# Designing a minibinder for topoisomerase IV subunit A

Exposed protein strands pose a particular chemical problem: a partner must line up with their backbone hydrogen-bonding groups while also fitting its side chains among greasy and charged neighbours. Here the strands and their adjoining loops belong to subunit A of bacterial DNA topoisomerase IV, and the partner is a 67-residue minibinder.

Target sequence: MIGLEQKDAPLMIKVAEPKKKLLVASEQGKGFIVTEEEVMAQTKGGKQILNPGKGKARVCVPVEGDHVAVIGTGRKLLVFPLDQIPDMKRGQGVTLQKYKGGTLSDAKTFTLAEGLSWQMGSKVRLEEDMTPWLGNRAGTGKLPPVGFPRSNVFGEV

Starting binder: MSPKRVLLVLPLPPEDNPEEEGLYAYSFEVEPGSIIEIEFPSKVDEKVKKKIKEELKKFGAKVKFIN

Modelled complex:
Amino acid sequence: MIGLEQKDAPLMIKVAEPKKKLLVASEQGKGFIVTEEEVMAQTKGGKQILNPGKGKARVCVPVEGDHVAVIGTGRKLLVFPLDQIPDMKRGQGVTLQKYKGGTLSDAKTFTLAEGLSWQMGSKVRLEEDMTPWLGNRAGTGKLPPVGFPRSNVFGEV
Amino acid sequence: MSPKRVLLVLPLPPEDNPEEEGLYAYSFEVEPGSIIEIEFPSKVDEKVKKKIKEELKKFGAKVKFIN
């Protein structure tokens, strides 16, 4: 039971790097890319970056590499180029993945040529060739590689 | 020892809109050896507080949560 729980609420704390970027997304599977400089343009009262609509915020991760993997609670994995996601200052974003049932579970950015990794218990699995899952933003995706966590999250790797 | 700007992003609305769902960003300066007092406008999970303490300890700062 516990090992099947969804990802914890998004949390990021780091030394600010103004030229770095974050990917933020909601349970609806909408998201966008925002620079840390834009995020830091705040008063001490905080600023809404992501408006999740009717759902909750689900993803806040650093942007690294050239591709993103998104996976839903319906266990469909989709990989697409990061350049298909717009830079925005704030808002709801664009559709990253579509769901027939369920919601966005997790997202991870990576370099396609290096492969995609995820945490499996105390171990890290690397899938070196993610081209079978490559598609376009707003697609549905397909079942992940055999052995991918049933929790539908990549973990902190 | 220059202060560092720390970025904090989490689903915690500001005090004047405590019920508005969303992902919110906060930033503040941290000096080594300082005590940083943090007051959240609403209930915050203890795991989040622990993570904030751990990360700010890396910069030589201690965290004191108010309310």

All structures and changes in binding described here come from computation, and none has been checked by experiment.

In the starting model, binder strand 1 runs along target M12 to A16, strand 2 pairs with target K47 to L50, and a helix leans against target L11, I13 and V15. Edits always refer to the binder. Each trial is compared with the parent sequence, the best design so far.

## Strand 1 and the helix

What happens with L8Q in strand 1 and E20D in a loop? Predicted affinity falls. Binder L8 rests against target I13, which the polar glutamine only grazes, and the shorter aspartate loses E20's hydrogen bond to target Q48. Either loss could matter.

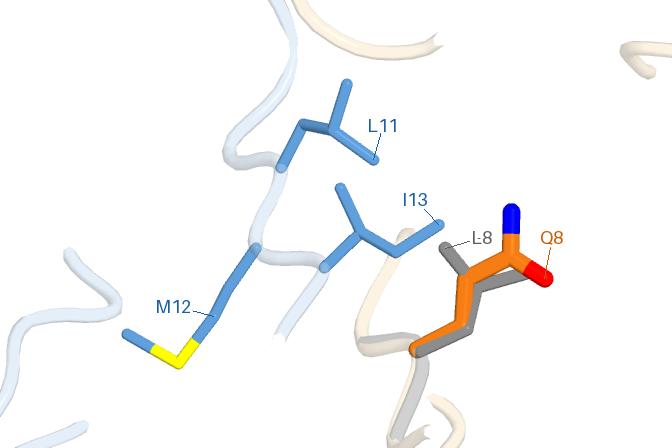
L8Q beside target L11, M12 and I13, with the old side chain gray, the new one orange and the target's residues blue. The close-ups each come from a single predicted structure, whose polar contacts are dashed; the text goes by what most predictions agree on, which may be fewer bonds.

How does L10F in strand 1 fare alongside V48A and F59H in the helix? The variant is a poorer predicted binder. Binder L10 and V48 both cover target L11, but the phenylalanine lies against target A9 and P10 instead, and the alanine hardly reaches the target. Histidine keeps the contact with target V15, so the rearranged cover around L11 is a plausible cause.

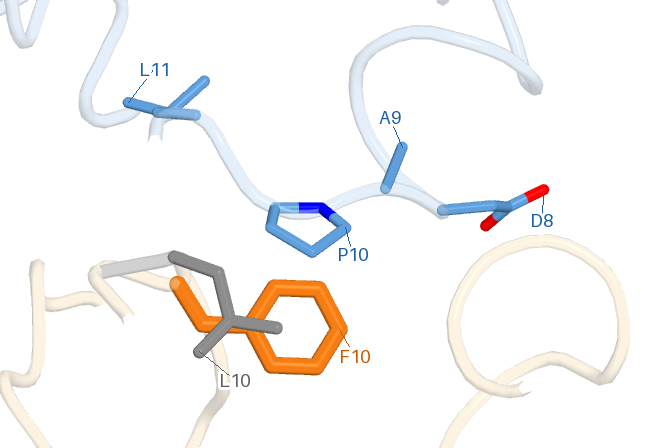
L10F with target D8, A9, P10 and L11.

And L8V, with L56K and F59K in the helix? Computed binding goes down. Valine still meets target I13, but neither lysine keeps the hold that binder L56 and F59 have on target I13 and V15. Charged side chains probably suit this greasy patch poorly.

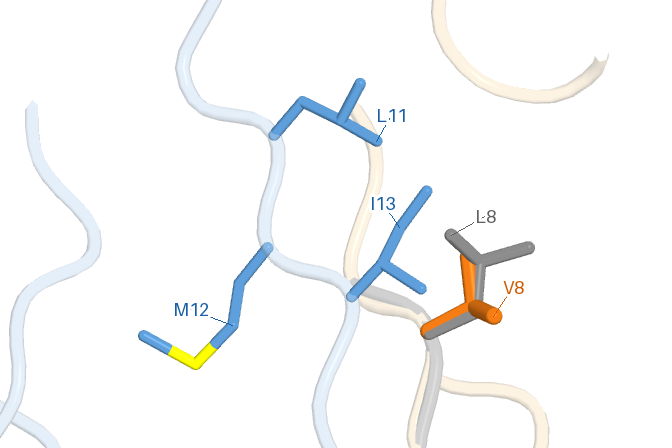
L8V near target L11, M12 and I13.

## The paired strands

What follows from Y26F in strand 2 and I52H in the helix? The pair is predicted to be deleterious. Phenylalanine lies over target G45 and G46 just as tyrosine does. Histidine, where isoleucine only brushes target I13, gains a hydrogen bond to that residue's backbone, while binder K51 and E55 lose their contacts. The cost cannot be assigned to either edit.

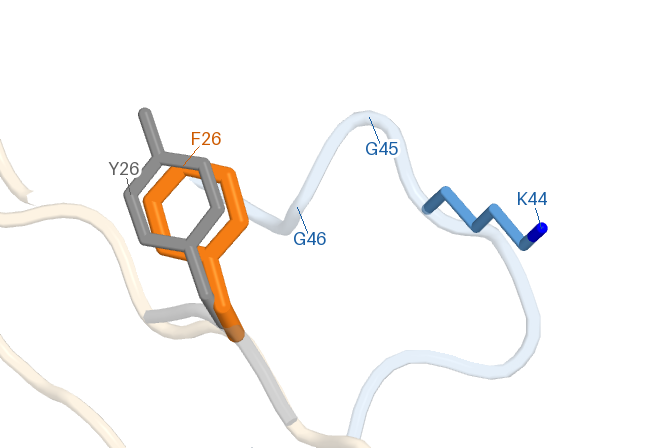
Y26F over target K44, G45 and G46.

What do K4Q in strand 1 and L23K in strand 2 do? They are predicted to destabilize the complex. Glutamine keeps the contact with target V15. Binder L23 sits among target P10, V24, L50, A57 and C60, whereas lysine moves to target P52 and G53, and the whole binder shifts. The likely reason is the cost of burying a charge in a hydrophobic pocket.

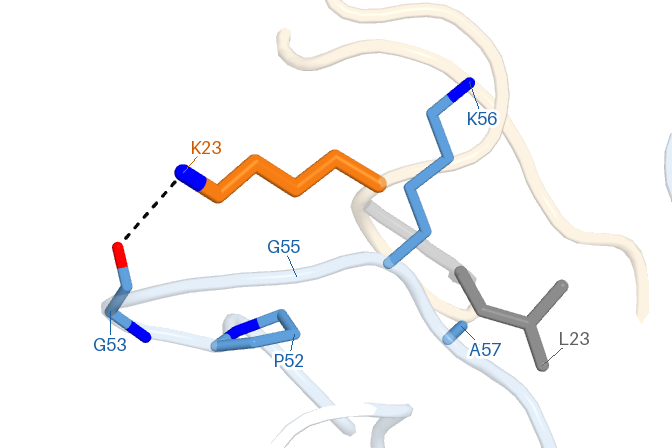
L23K, with the old binder laid onto the new pose, near target P52, G53 and A57.

How about L7P and S27A, one in each strand, with F59Y in the helix? Predicted affinity drops. Binder L7 pairs with the backbone of target K14, but proline, which has no amide hydrogen, pairs with A16 instead, and strand 1 slides out of its original register. Position 27 stays peripheral and tyrosine still meets target V15, so the slip seems the likeliest explanation.

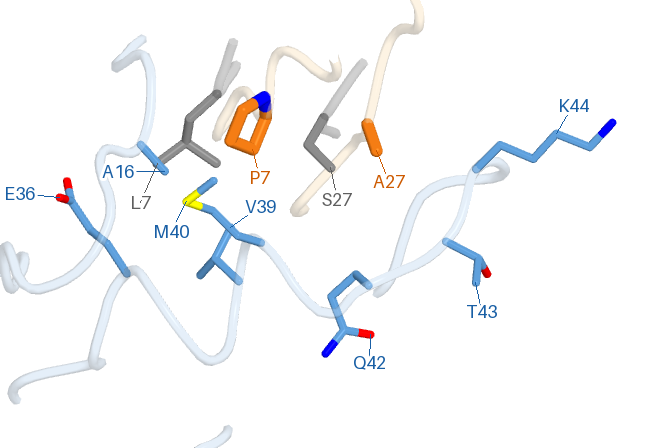
L7P and S27A among target A16, E36, V39, M40 and Q42.

What comes of V9I in strand 1 and E21V in strand 2? Predicted affinity rises, and both edits enter the parent sequence. Isoleucine keeps valine's backbone bond to target M12 and its contact with C60, and its extra carbon brings in side-chain contact with target M12 and I49. Binder V21 trades a backbone bond to target Q48 for backbone pairing with G55 and A57, and lies against K56. Better filling and longer pairing may both contribute.

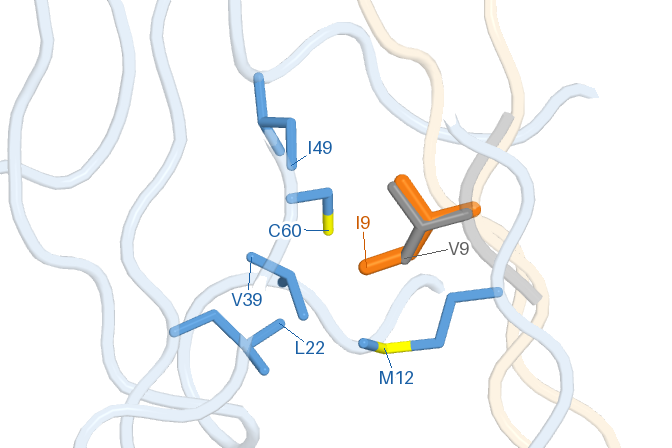
V9I among target M12, L22, V39, I49 and C60.

Next, what of E19S in a loop, S27F in strand 2 and E37Y in strand 3? The set is a poorer predicted binder. Position 19 hardly meets the target in either form. Phenylalanine touches target M40 and Q42 but loses serine's hydrogen bond to the A41 backbone, and tyrosine gives up binder E37's salt bridge with target K44. The added bulk apparently does not repay these polar losses.

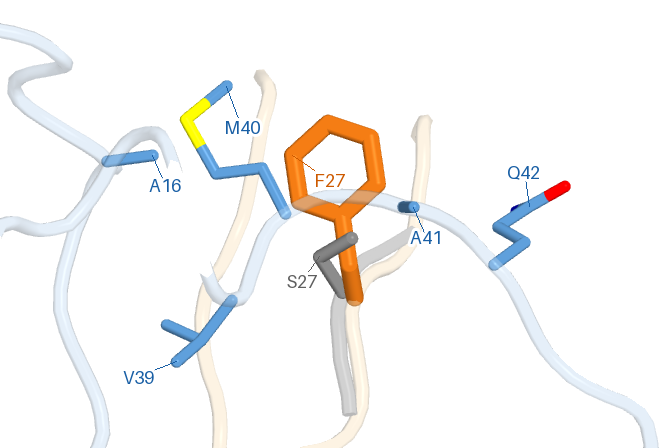
S27F beside target M40, A41 and Q42.

## Strand 2 and its surroundings

Where does L23M lead when joined by F59Y? Computed binding goes down. Methionine keeps leucine's contacts with target V24, I49, L50 and A57 and adds L11 and C60, but binder I9 loses target I49. Tyrosine moves from target V15 to I13. Touching more residues need not mean fitting better.

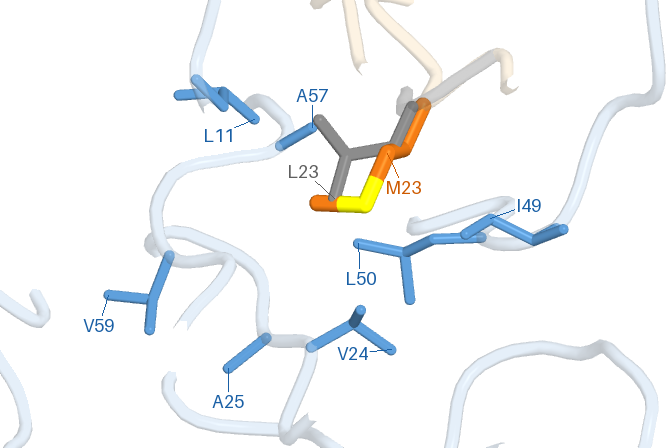
L23M among target L11, V24, I49, L50 and A57.

What if L8F accompanies L23I and Y24F in strand 2? The combination is predicted to be deleterious. Binder F8 still meets target I13, and I23 keeps leucine's partners. Binder F24 retains target Q48 but loses K47, and I9 again parts from target I49. These small changes single out no one edit.

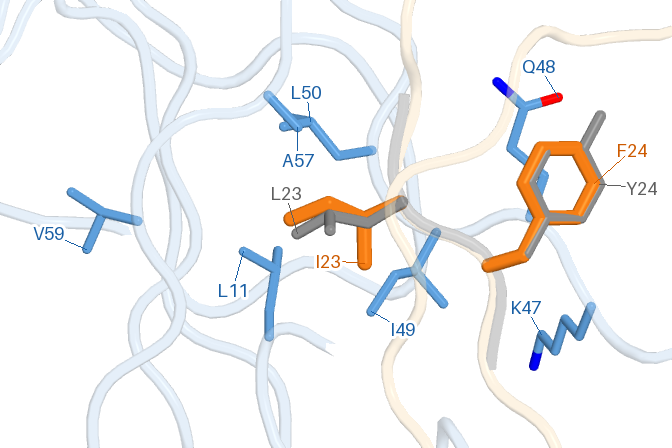
L23I and Y24F with target K47, Q48, I49, L50 and A57.

How does L23I behave with E37Q instead? Predicted affinity falls. Isoleucine, branched closer to the backbone than leucine, loses side-chain contact with target I49, as does binder I9. Neutral glutamine still touches target K44 but cannot form the salt bridge. Both shape and charge may be involved.

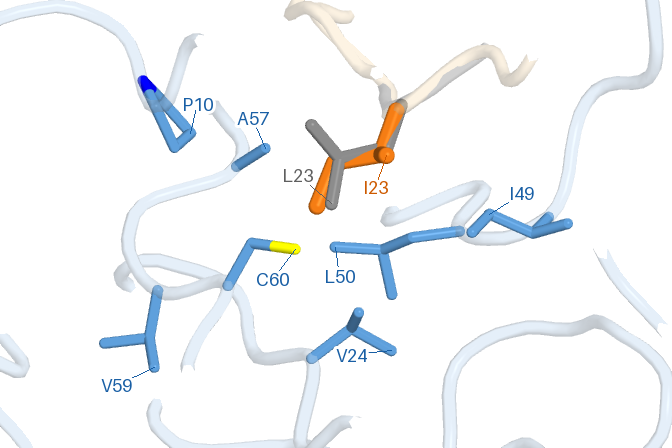
L23I among target V24, I49, L50 and A57.

What is the effect of L8A in strand 1, S27E in strand 2 and V61 arriving through the loop edit A61V? They are predicted to stabilize the complex, and all three join the parent sequence. Alanine still touches target I13, and binder L10 now reaches target L11 and I13. Glutamate keeps serine's contact with target M40, pairs backbone to backbone with A41 and hydrogen-bonds to Q42. Position 61 stays off the interface. The bonding at 27 is an attractive explanation, though no variant isolates it.

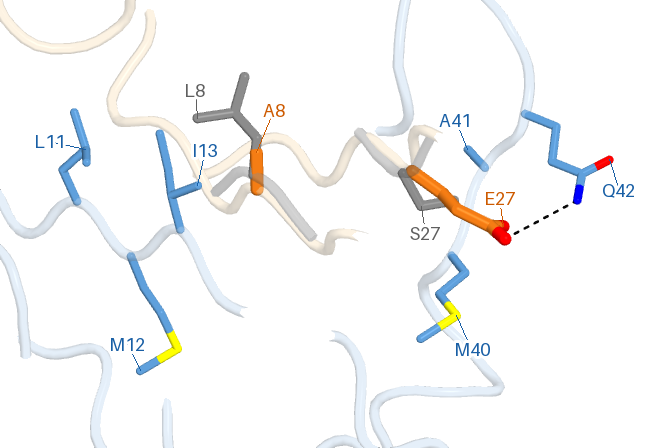
S27E and L8A with target I13, M40, A41 and Q42.

## The loops and strand edges

What does L23M do in this setting, together with the loop edit I66T? Computed binding goes down sharply. Methionine again adds target L11 and C60 while binder I9 loses target I49. Binder I66 lies against target K44, which the smaller, polar threonine only skims. A disturbed pocket and a less sheltered lysine could both count.

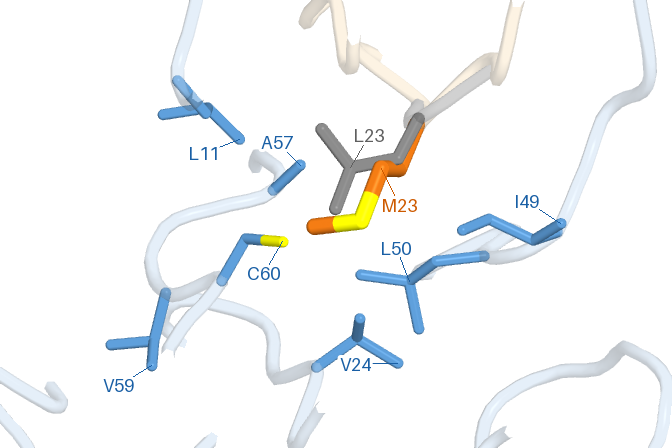
L23M with target L11, V24, I49, L50 and C60.

How do the loop edits E20I, E39D and V44L turn out? The variant is a much poorer predicted binder. Isoleucine keeps glutamate's contacts with target P52 and K54 and adds G53, while position 44 stays clear of the target. Aspartate loses binder E39's backbone bond and contact with target K44, and binder Y26 loses K44 and its bond to target G45. This suggests that the grip on that loop matters.

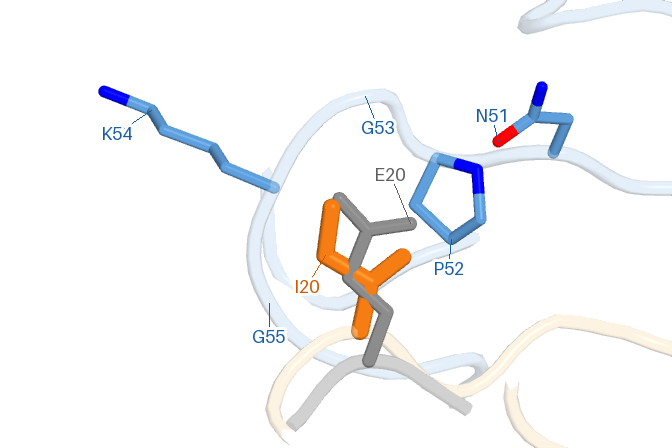
E20I near target P52, G53 and K54.

What about L7P and P11M in strand 1, with Y26N in strand 2? Predicted affinity falls steeply. In the parent, binder L7 pairs with target K14, P11 rests on target A9 to L11, and Y26 covers target K44 to G46. The variant cannot be placed reliably, so its contacts are unknown, although proline could again be disrupting the strand.

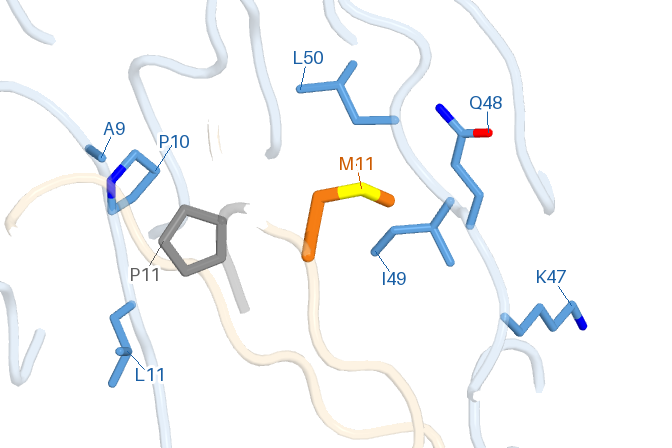
P11M, with the variant laid onto the earlier design's pose, near target A9, P10 and L11.

And if L7W comes with G22P in strand 2 and V48L in the helix? The set is predicted to be strongly deleterious. Tryptophan keeps leucine's contacts and adds target V39, and binder L48 only grazes target L11. Proline meets target Q48, where glycine makes only glancing contacts nearby. Binder E27 and E39 lose their backbone bonds to target A41 and K44, perhaps because a rigid proline or bulky tryptophan changes how the strands sit.

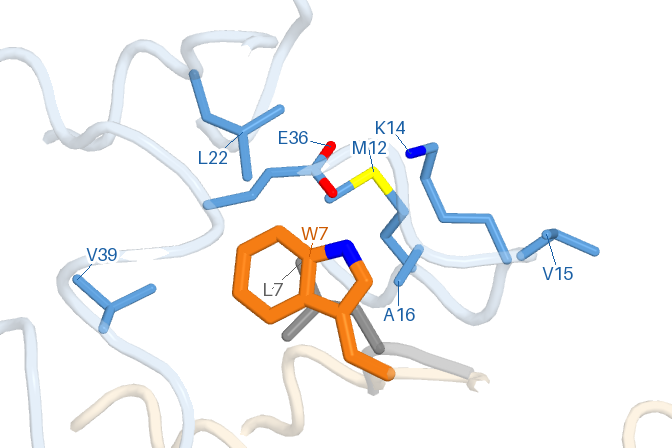
L7W with target K14, A16, E36 and V39.

What results from L23A and E27G, both in strand 2? Computed binding goes down. Backbone pairing survives at both positions, but alanine keeps only target L50 of leucine's pocket contacts, and glycine loses target M40 and Q42. The side chains seem to supply something that pairing alone cannot.

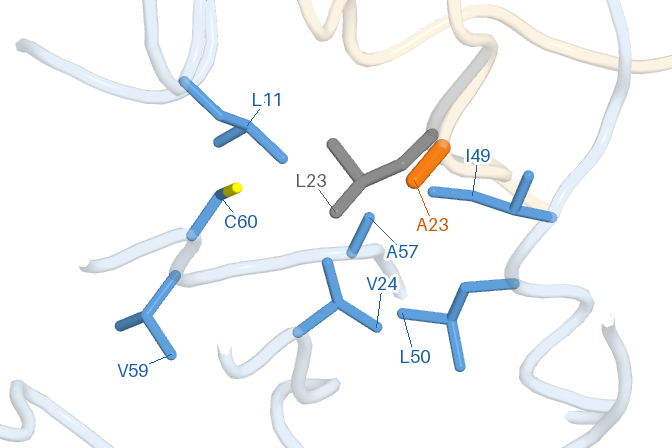
L23A among target V24, I49, L50 and A57.

How do Y26E and I66Y fare? They are predicted to destabilize the complex greatly. In the parent, binder Y26 and I66 both touch target K44, and Y26 also covers G45 and G46. The variant has no dependable binding geometry to explain the result, though removing a flat ring from exposed glycines could be costly.

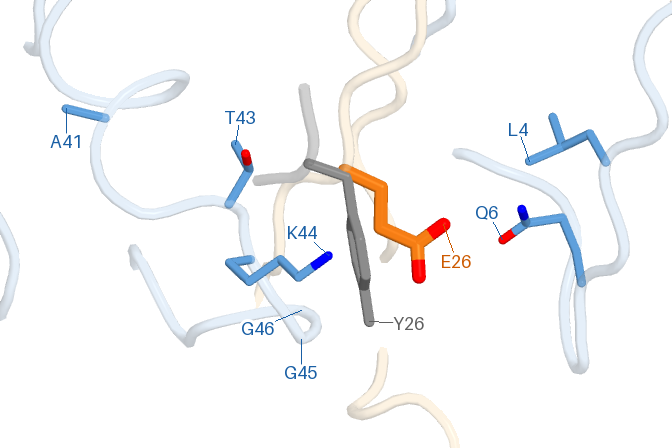
Y26E near target T43, K44, G45 and G46.

What happens with P11H in strand 1 and V21K and E27D in strand 2? Predicted affinity falls a long way. Histidine leaves target A9 and P10 for K56 and A57. Lysine gives up valine's backbone pairing with target G55 and A57, bonding to Q48, G53 and G55 instead, and aspartate loses the backbone pairing with target A41. The new hydrogen bonds apparently fail to replace the old arrangement.

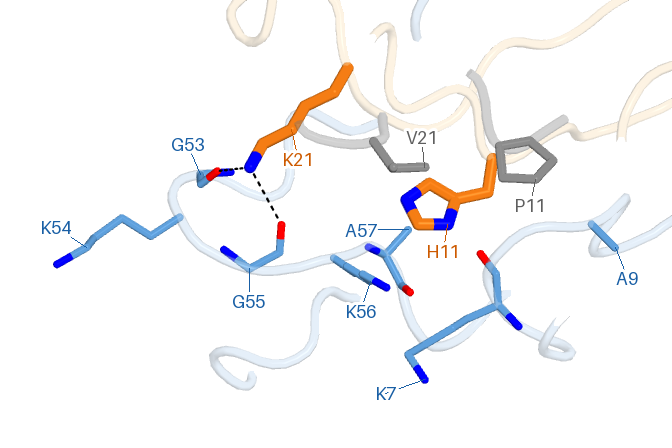
V21K and P11H, with the old binder laid onto the new pose, near target K7, G53, G55, K56 and A57.

## The whole interface

The best design carries L8A, V9I, E21V, S27E and A61V. It is a far better predicted binder than the start, and its interface is modelled with confidence.

Final binder: MSPKRVLAILPLPPEDNPEEVGLYAYEFEVEPGSIIEIEFPSKVDEKVKKKIKEELKKFGVKVKFIN

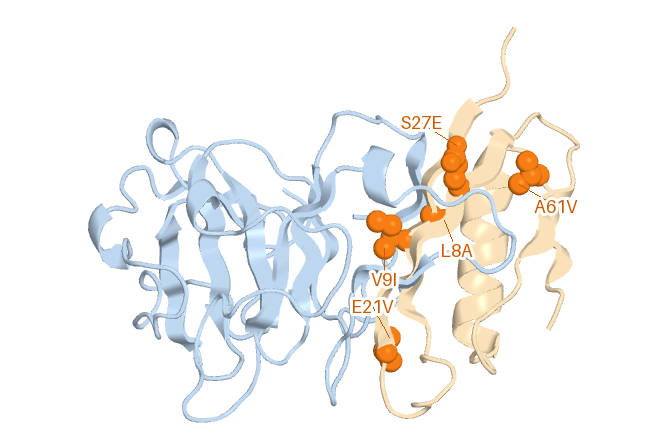
The final complex, with the target pale blue, the binder pale orange and the side chains that differ from the start as orange spheres.

The predictions favor a binder that pairs its backbone along both target strands, through positions 5, 7 and 9 on one and 23 and 25 on the other, with V21 and E27 extending the pairing into the loops. They favor isoleucine at 9 and leucine at 23 for the hydrophobic surface around target I49. Every variant that replaces L23 fares worse, though always alongside other edits.

Around target L11 and I13, the preferred arrangement is a small A8 with nonpolar L10, P11, L56 and F59. At the target loop from M40 to G46, it is tyrosine at 26 and glutamate at 27, with E37, E39 and I66 gathered around target K44.

The predictions argue against proline at 7 or 22, lysine in the greasy sites, a non-aromatic residue at 26 and edits that loosen the hold on target K44. Because every trial combines edits, these preferences for single positions remain inferences.